# Stepwise mutation of an antibody Fv against acylphosphatase

The target was acylphosphatase, a small enzyme that hydrolyzes acyl phosphates. The site comprised an exposed stretch of its β-sheet, a flanking helix and adjoining loops.

Target sequence: MYRQKAVVSGHVQGVGFRYATREKARELRLGGYARNLEDGRVDVLAEGDRSAVQALIAWLDKGPPHARVAHVEVAAMEQAETSIHNEFTTG

Starting Fv: VH: EVQLQQSGPELVKPGASVKVSCKASGYTLTDYNMYWVKQSHGKSLEWIGYINTLTDITSYNQKFKGKATLTVDKSSSTAFMHLNSLTSEDSAVYYCARYDVLKPPRGAYWGQGTSVTVSS VL: DIVLTQSPASLAVSLGQRATISCKASQSLTYGKQVGLNWYQQKPGQPPKLLIYAASKLASAIPARFSGSGSGTDFTLNIHPVQEEDAATYYCQQRYTKVWTFGGGTKLEIK

Co-folded model of the target and the binder:
Amino acid sequence: MYRQKAVVSGHVQGVGFRYATREKARELRLGGYARNLEDGRVDVLAEGDRSAVQALIAWLDKGPPHARVAHVEVAAMEQAETSIHNEFTTG
Amino acid sequence: EVQLQQSGPELVKPGASVKVSCKASGYTLTDYNMYWVKQSHGKSLEWIGYINTLTDITSYNQKFKGKATLTVDKSSSTAFMHLNSLTSEDSAVYYCARYDVLKPPRGAYWGQGTSVTVSS
Amino acid sequence: DIVLTQSPASLAVSLGQRATISCKASQSLTYGKQVGLNWYQQKPGQPPKLLIYAASKLASAIPARFSGSGSGTDFTLNIHPVQEEDAATYYCQQRYTKVWTFGGGTKLEIK
């Protein structure tokens, strides 16, 4: 089980980004979430096989056709987190 | 304590290459991107690029594509910047930096800088 | 590339007074609530130090005499009251686009 957070900056809300991320994550058999942050960014948690998590993070840098991703930054992961994400959700 | 320790000063000839190292300690390297910044003497800062230390995916300032190559050695917790085909315009102090995009107050750290001098 | 123009290039301010530093962007740095503008302090021989992020939010351990404001293309850093240790060069930085850029810097001297 591998877990990683990433933050996606740019024109990434209101452009189908979270939906596309969920679909890609499901294709890769990952749990986690993609959620809008109040400041306009998208926060992504991916959980599952290491290579699949890395593939999702790499995909975020391009995103869906209509998003304008400024960058994807790996974010700090709190080790006290014990949640298990059986599905990939949007929030 | 979080620390970014950069390699020492470099004095090199035009046309040579240099590899600047940035050793991370006090945190897990793959938890944060590593950013590289150039500062020419008496001038402002220029962003060179960053590397996603988990996936090795890079993003470069267009000015530095072909000039700089960013890499990571995860086993030694060290990021590297390789500069090729050096000219006098490459003489500068180079910084590595870590930035926490979710919690900037917690994760804004810079290396001490590496002076690169290109002389004939 | 987004050009950041700082003014003034230098200023001298008496202890206890207000220093005001401007940063103008060639394009808006605001999209909704997203504001991609940081301020840094750099003293000679030292790396930059983050003061303000997201235009107005104070970084950790930075005194409240530093404040930031602005939106769109116009941003301001204020230092009040100015103290001796504030002598430094100040840079704005945009993180709004894929290619981040810095302002030219403003040197603050204490007279």

All structures were computed, and each change in binding reflects how a prediction model rated that variant's interface, not a measurement.

Binder residues carry the prefix H: (heavy chain) or L: (light chain), and target residues have none. Numbering is sequential along each chain. Initially, CDR-H1 and CDR-L3 met the strand bearing H71 and E73, CDR-H2 lay against the helix, CDR-H3 reached V7, R41 and E78, and CDR-L1 touched the loops around H11 and D39. Each step was compared with the baseline, the best design up to that point.

## 1. H:Y99H

H:Y99H, in CDR-H3, ranked higher than the starting design and became the baseline. The tyrosine had only grazed E73, and histidine made no stable target contact. Elsewhere, the L:R95 backbone gained a hydrogen bond to H71, while H:N33 lost its packing against E73. These shifts did not clearly explain the gain.

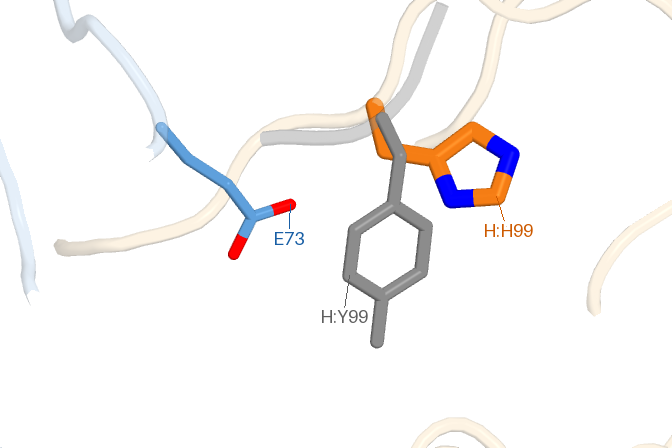
H:Y99H near E73, with the old side chain gray, the new one orange and the target blue. Here and below, any dashes link polar atoms that lie close in one sampled model; the description keeps to bonds found in a majority of the models.

## 2. H:L54F and H:K103R

H:L54F with H:K103R came out ahead in the prediction, and both were kept. In CDR-H2, phenylalanine retained leucine's contacts with Y2, Q4, Q54 and I57 and exchanged V74 for V53. In CDR-H3, where lysine had scarcely reached E78, arginine formed a salt bridge with it and a hydrogen bond to the A76 backbone. Either fuller packing against the helix or the guanidinium group's extra donors could have been responsible.

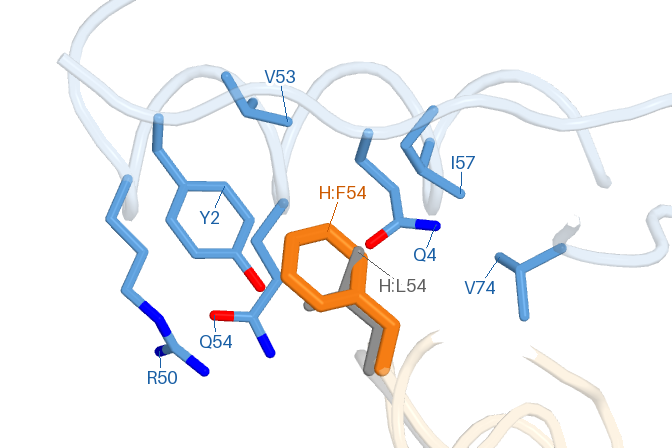
H:L54F among Y2, Q4, V53, Q54, I57 and V74.

## 3. H:F54L, H:H99Y, H:P104I and L:W100S

The combination of H:F54L, H:H99Y, H:P104I and L:W100S ranked lower and was dropped. Leucine lacked the ring's contacts with Y2, V53 and I57, and serine in CDR-L3 lost tryptophan's hold on H71 and E73. Neither H:99 nor H:104 engaged the target before or after. The missing aromatic surfaces were plausible causes, as was the reversal of step 1.

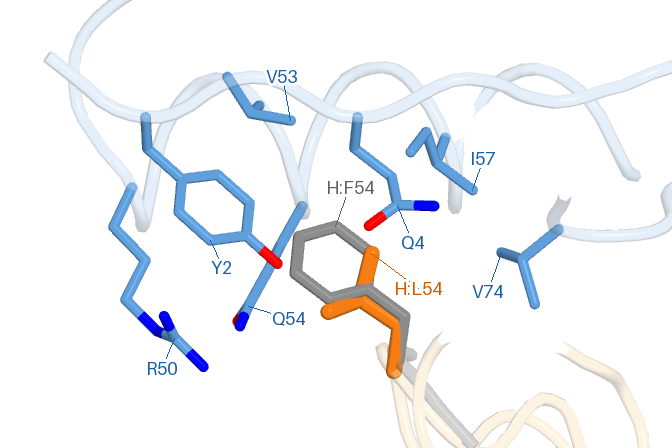
H:F54L beside Y2, Q4, V53, Q54, I57 and V74.

## 4. H:Y35V

H:Y35V alone was computed to be strongly unfavorable and was rejected. The CDR-H1 tyrosine had hydrogen-bonded to E73, which valine cannot do. H:L102 also came away from K5, V7 and A75, suggesting that in this background the bond helped seat the binder on the sheet.

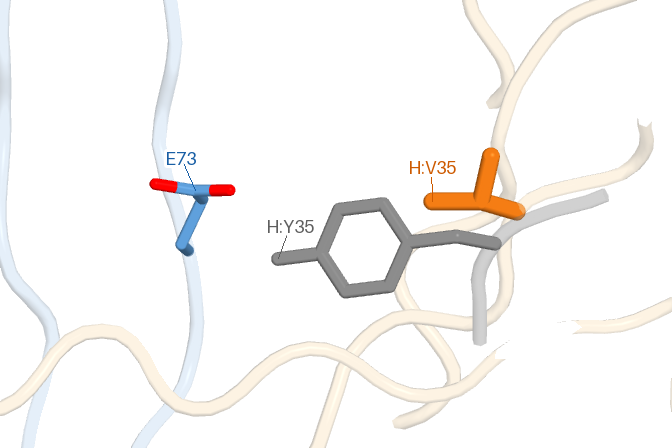
H:Y35V next to E73.

## 5. H:T30I and H:Y32P

With H:T30I and H:Y32P, the design fell far behind the baseline in the prediction. H:30 stayed peripheral, while proline touched V74 in place of tyrosine's contact with A76. Between them, H:D31 lost its backbone hydrogen bonds to A75 and A76. Proline may have bent CDR-H1 out of this pairing, although it was not tested alone.

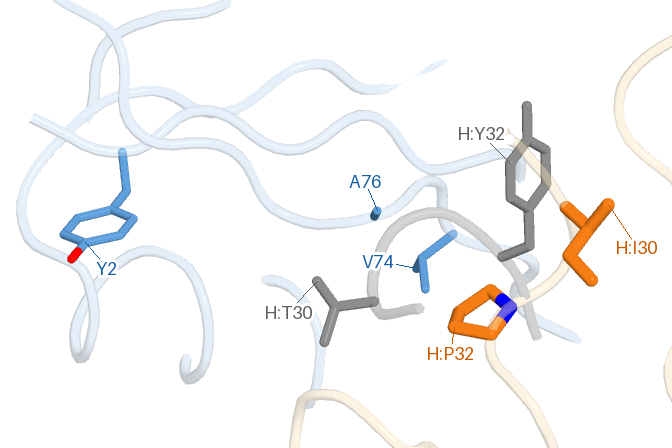
H:Y32P and H:T30I with Y2, V74 and A76.

## 6. H:R106G

H:R106G was predicted to be very harmful and was not kept. It removed a CDR-H3 salt bridge to E78, along with the packing of H:R103 against E78 and the H:D31 backbone bond to A76. Lost charge and added flexibility may both have loosened this edge of the interface.

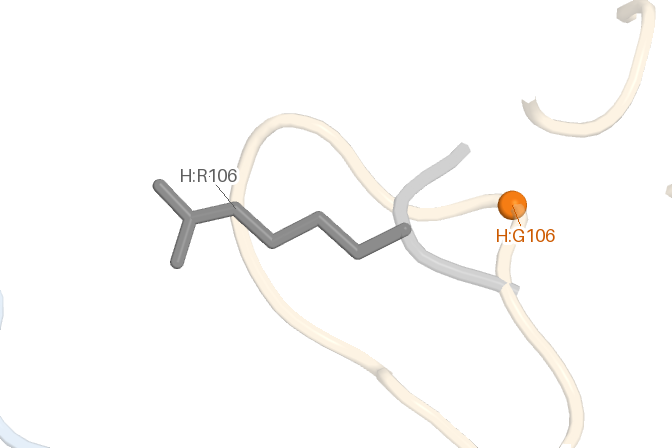
H:R106G, with the old binder superimposed on the new pose and no target residue near enough to draw.

## 7. H:Y32S, H:Y35N, H:Y50E and H:I57T

The variant carrying H:Y32S, H:Y35N, H:Y50E and H:I57T was inferior to the baseline by the score. The smaller side chains gave up, respectively, contact with A76, the bond to E73, the bond to H71, and close contact with A58 and D61. H:E50 also brought negative charge near E73, probably adding repulsion to the lost coverage.

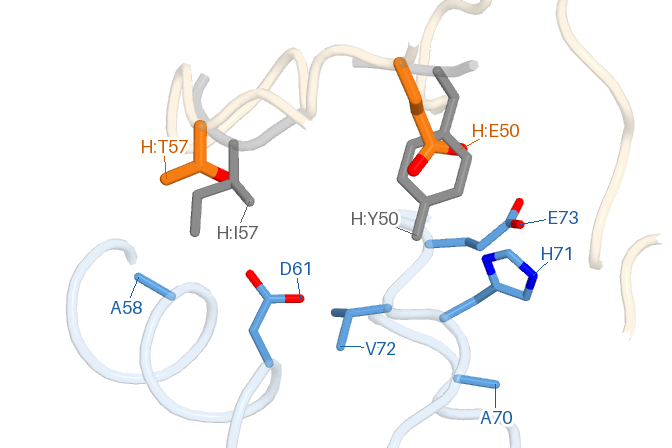
H:Y50E and H:I57T facing A58, D61, H71 and E73.

## 8. H:F54K

H:F54K ranked far lower and was discarded. Lysine kept none of phenylalanine's contacts between helix and sheet, and neighboring H:T55 left I57. A new salt bridge from L:K98 to D61 did not compensate. The partly nonpolar patch around Y2, V53 and I57 appeared poorly suited to a flexible, charged side chain.

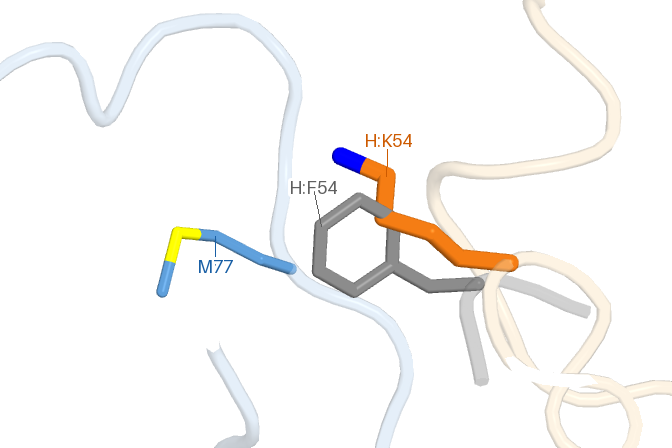
H:F54K near M77, with the old binder superimposed on the new pose.

## 9. H:Y50P, H:V101E, H:L102M and H:R103V

Together, H:Y50P, H:V101E, H:L102M and H:R103V were computed to be highly unfavorable, so the baseline stood. Proline lost H71, methionine kept V7 but not K5 or A75, and H:V103 lost A76 and E78. H:V101 had rested against V7 and E73, whereas glutamate placed its carboxylate near that of E73. Repulsion was a likely contributor but could not be separated from the other losses.

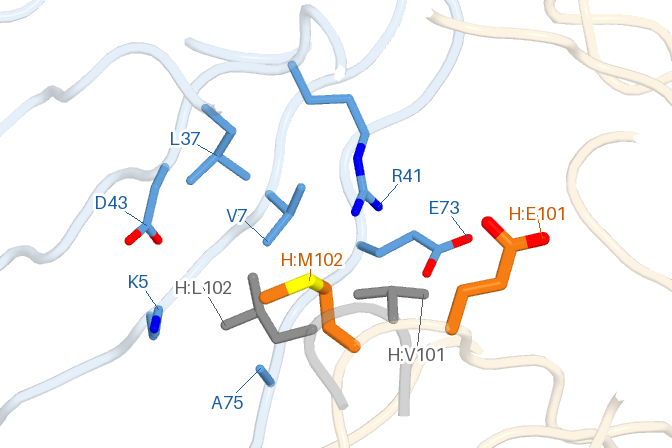
H:L102M and H:V101E with K5, V7, R41, E73 and A75.

## 10. H:N52Y, H:F54T, H:R103V and L:T97Y

The set H:N52Y, H:F54T, H:R103V and L:T97Y came out far behind in the prediction and was dropped. H:Y52 replaced glancing contacts with a hydrogen bond to D61, and L:Y97 met R68 but lost a backbone bond to H71. H:T54 retained only the backbone bond to Q54, and H:V103 again lost A76 and E78. The new tyrosine contacts apparently could not offset these losses.

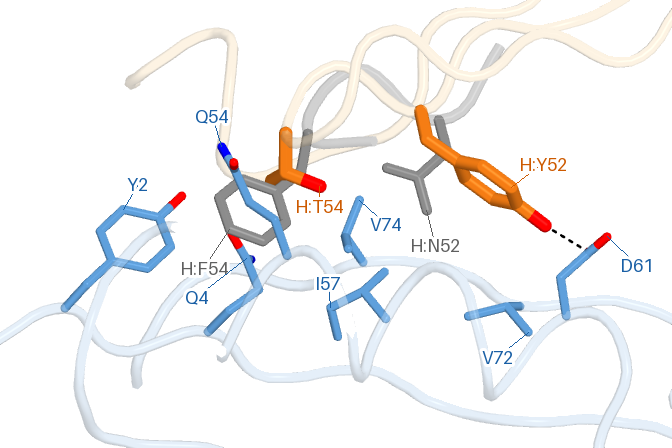
H:F54T and H:N52Y among Y2, Q54, I57, D61 and V72.

## 11. H:R106Y and L:W100G

Pairing H:R106Y with L:W100G was predicted to be harmful, and neither was retained. Tyrosine did not replace the salt bridge to E78, and glycine removed the indole that had hydrogen-bonded to H71 and lain across H71 and E73. CDR-L1 gained contacts with G10 and A70, seemingly too little in exchange.

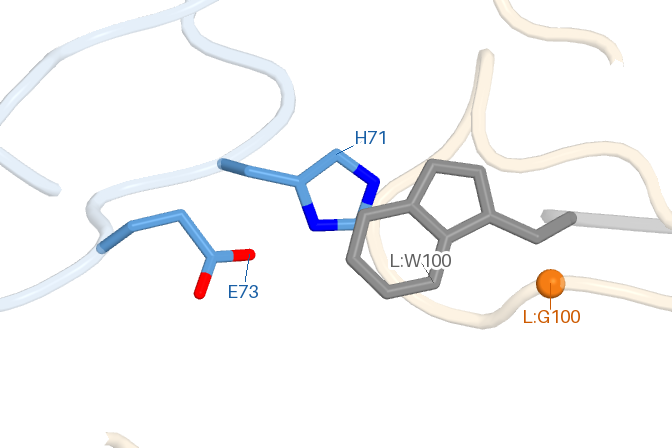
L:W100G beside H71 and E73.

## 12. H:Y35V, H:H99Y, H:V101T and L:Y96L

The design with H:Y35V, H:H99Y, H:V101T and L:Y96L was superior by the score and became the baseline. H:V35 again lacked the bond to E73, and H:99 and L:96 had no lasting target contact in either form. H:T101, similar in shape to valine, preserved contact with V7 and E73 and the backbone bond to R41, while its hydroxyl bonded to both R41 and E73.

Threonine may have replaced H:Y35 as a partner for E73, which would explain the contrast with step 4. No variant isolated this effect.

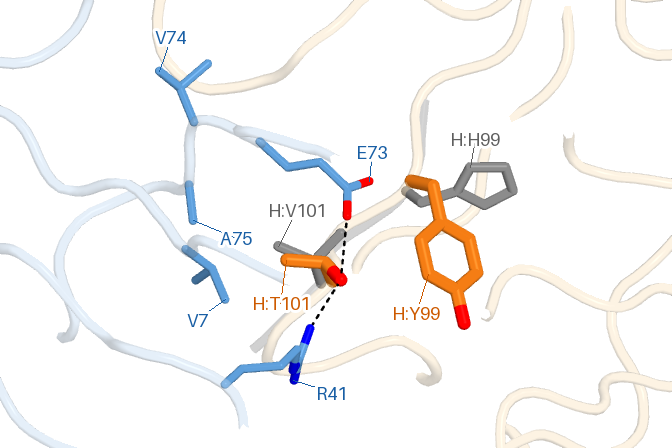
H:V101T and H:H99Y with V7, R41 and E73.

## 13. H:Y50R, H:S59L, H:T101S and H:L102Y

Combining H:Y50R, H:S59L, H:T101S and H:L102Y gave a design that ranked far below the new baseline. Arginine traded H71 for a salt bridge to D61, while H:L59 made closer contact with H71. H:S101 kept threonine's hydrogen bonds but lost V7, and H:Y102 added D43 and a bond to K5. The added contacts made the size of the drop hard to explain, though the losses at H:50 and H:101 may have mattered more.

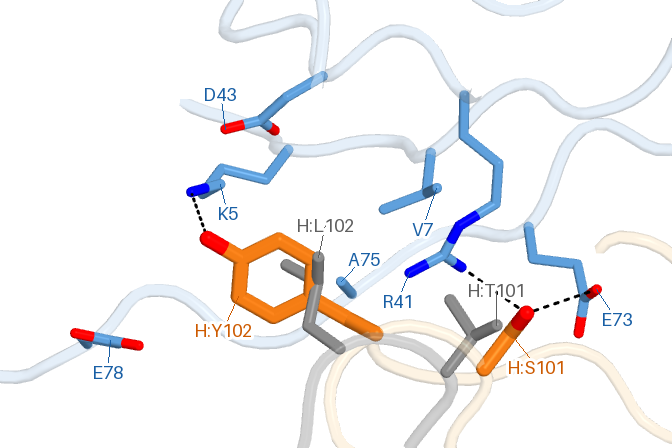
H:L102Y and H:T101S against K5, V7, R41, D43 and E73.

## 14. H:N33Y and L:W100Q

H:N33Y plus L:W100Q was markedly inferior by the score and was rejected. Asparagine had hydrogen-bonded to the backbone of V72 and V74, whereas tyrosine bonded to E73. Glutamine still touched H71 but lost the hydrogen bond there and the contact with E73. H:Y50 also left H71, suggesting that the fit along this strand had been disturbed.

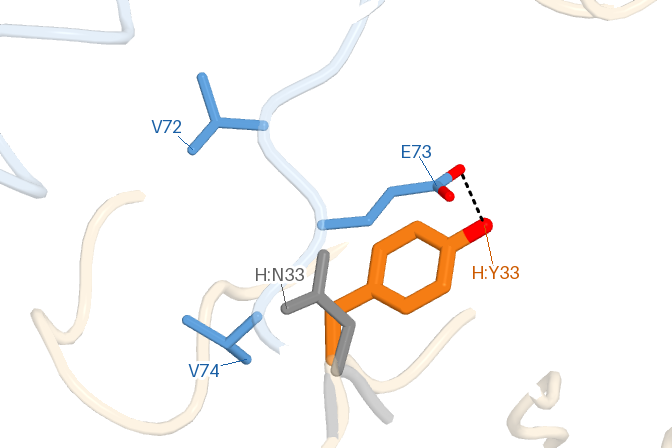
H:N33Y alongside V72, E73 and V74.

## 15. H:D31E

H:D31E was predicted to be harmless but brought no gain, so aspartate remained. Both residues touched A76 and paired through their backbone with A75 and A76. Such main-chain bonds would be expected to tolerate a slightly longer side chain.

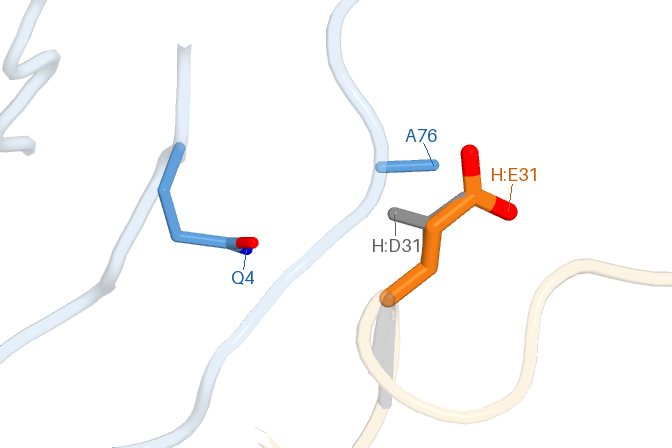
H:D31E near Q4 and A76.

## 16. H:Y50W and H:T101S

The prediction put H:Y50W with H:T101S far behind the baseline. Tryptophan spread over H71, V72 and E73 but lacked tyrosine's hydrogen bond to H71, and L:W100 lost contact with E73. Serine, without threonine's methyl group, lost V7 as well as the side-chain bond to R41. Either apparently conservative change could have been responsible.

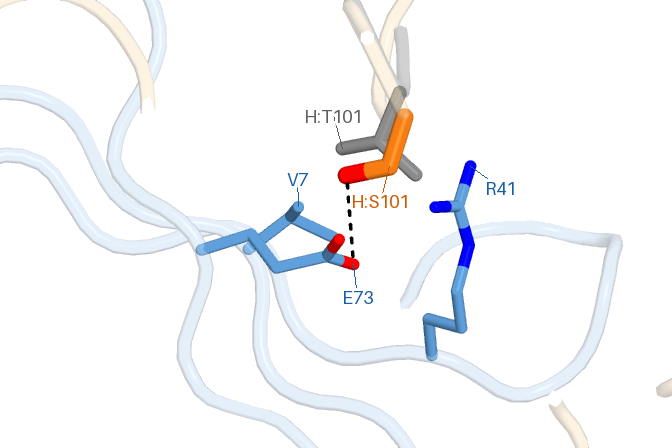
H:T101S with V7, R41 and E73.

## The final design and what the target favors

The best design came from step 12 and ranked far higher than the start. It carried H:Y35V, H:L54F, H:V101T, H:K103R and L:Y96L, with H:99 back at tyrosine, and its interface was predicted with confidence.

Final Fv: VH: EVQLQQSGPELVKPGASVKVSCKASGYTLTDYNMVWVKQSHGKSLEWIGYINTFTDITSYNQKFKGKATLTVDKSSSTAFMHLNSLTSEDSAVYYCARYDTLRPPRGAYWGQGTSVTVSS VL: DIVLTQSPASLAVSLGQRATISCKASQSLTYGKQVGLNWYQQKPGQPPKLLIYAASKLASAIPARFSGSGSGTDFTLNIHPVQEEDAATYYCQQRLTKVWTFGGGTKLEIK

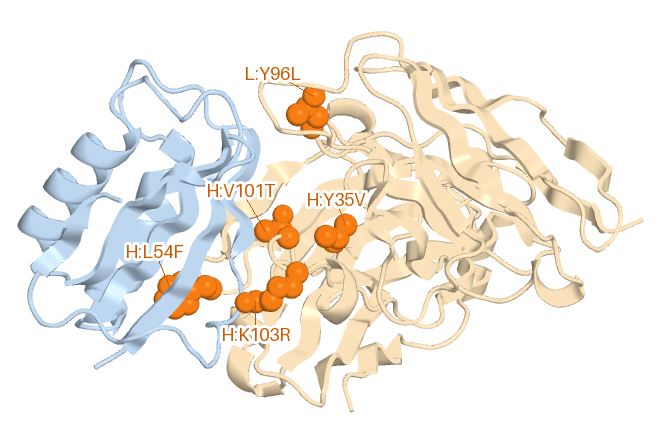
The final complex, with the target pale blue, the binder pale orange and side chains that differ from the start as orange spheres.

At the center of the site, the predictions favored well-placed hydrogen bonds to the strand from H71 to A76. H:Y50 and L:W100 supplied polar aromatic rings for H71, the small amide of H:N33 and the main chain of H:31 bonded to the target backbone, and L:R95 countered the charge of E73. E73 also appeared to need a hydroxyl partner, from either H:Y35 or H:T101.

Around this center, the favored designs had phenylalanine at H:54 between helix and sheet, a β-branched residue at H:101 and leucine at H:102 over V7, and arginines at H:103 and H:106. H:R103 paired with E78. H:R106 did so in earlier baselines, though not in the final model. Many of these preferences were inferred from combined mutations.

The predictions disfavored lysine at H:54, glycine at H:106, and combinations that put acidic residues near E73, proline at H:32 or a smaller side chain at L:100. New contacts at the rim, such as those with D61, did not rescue variants that had lost established ones.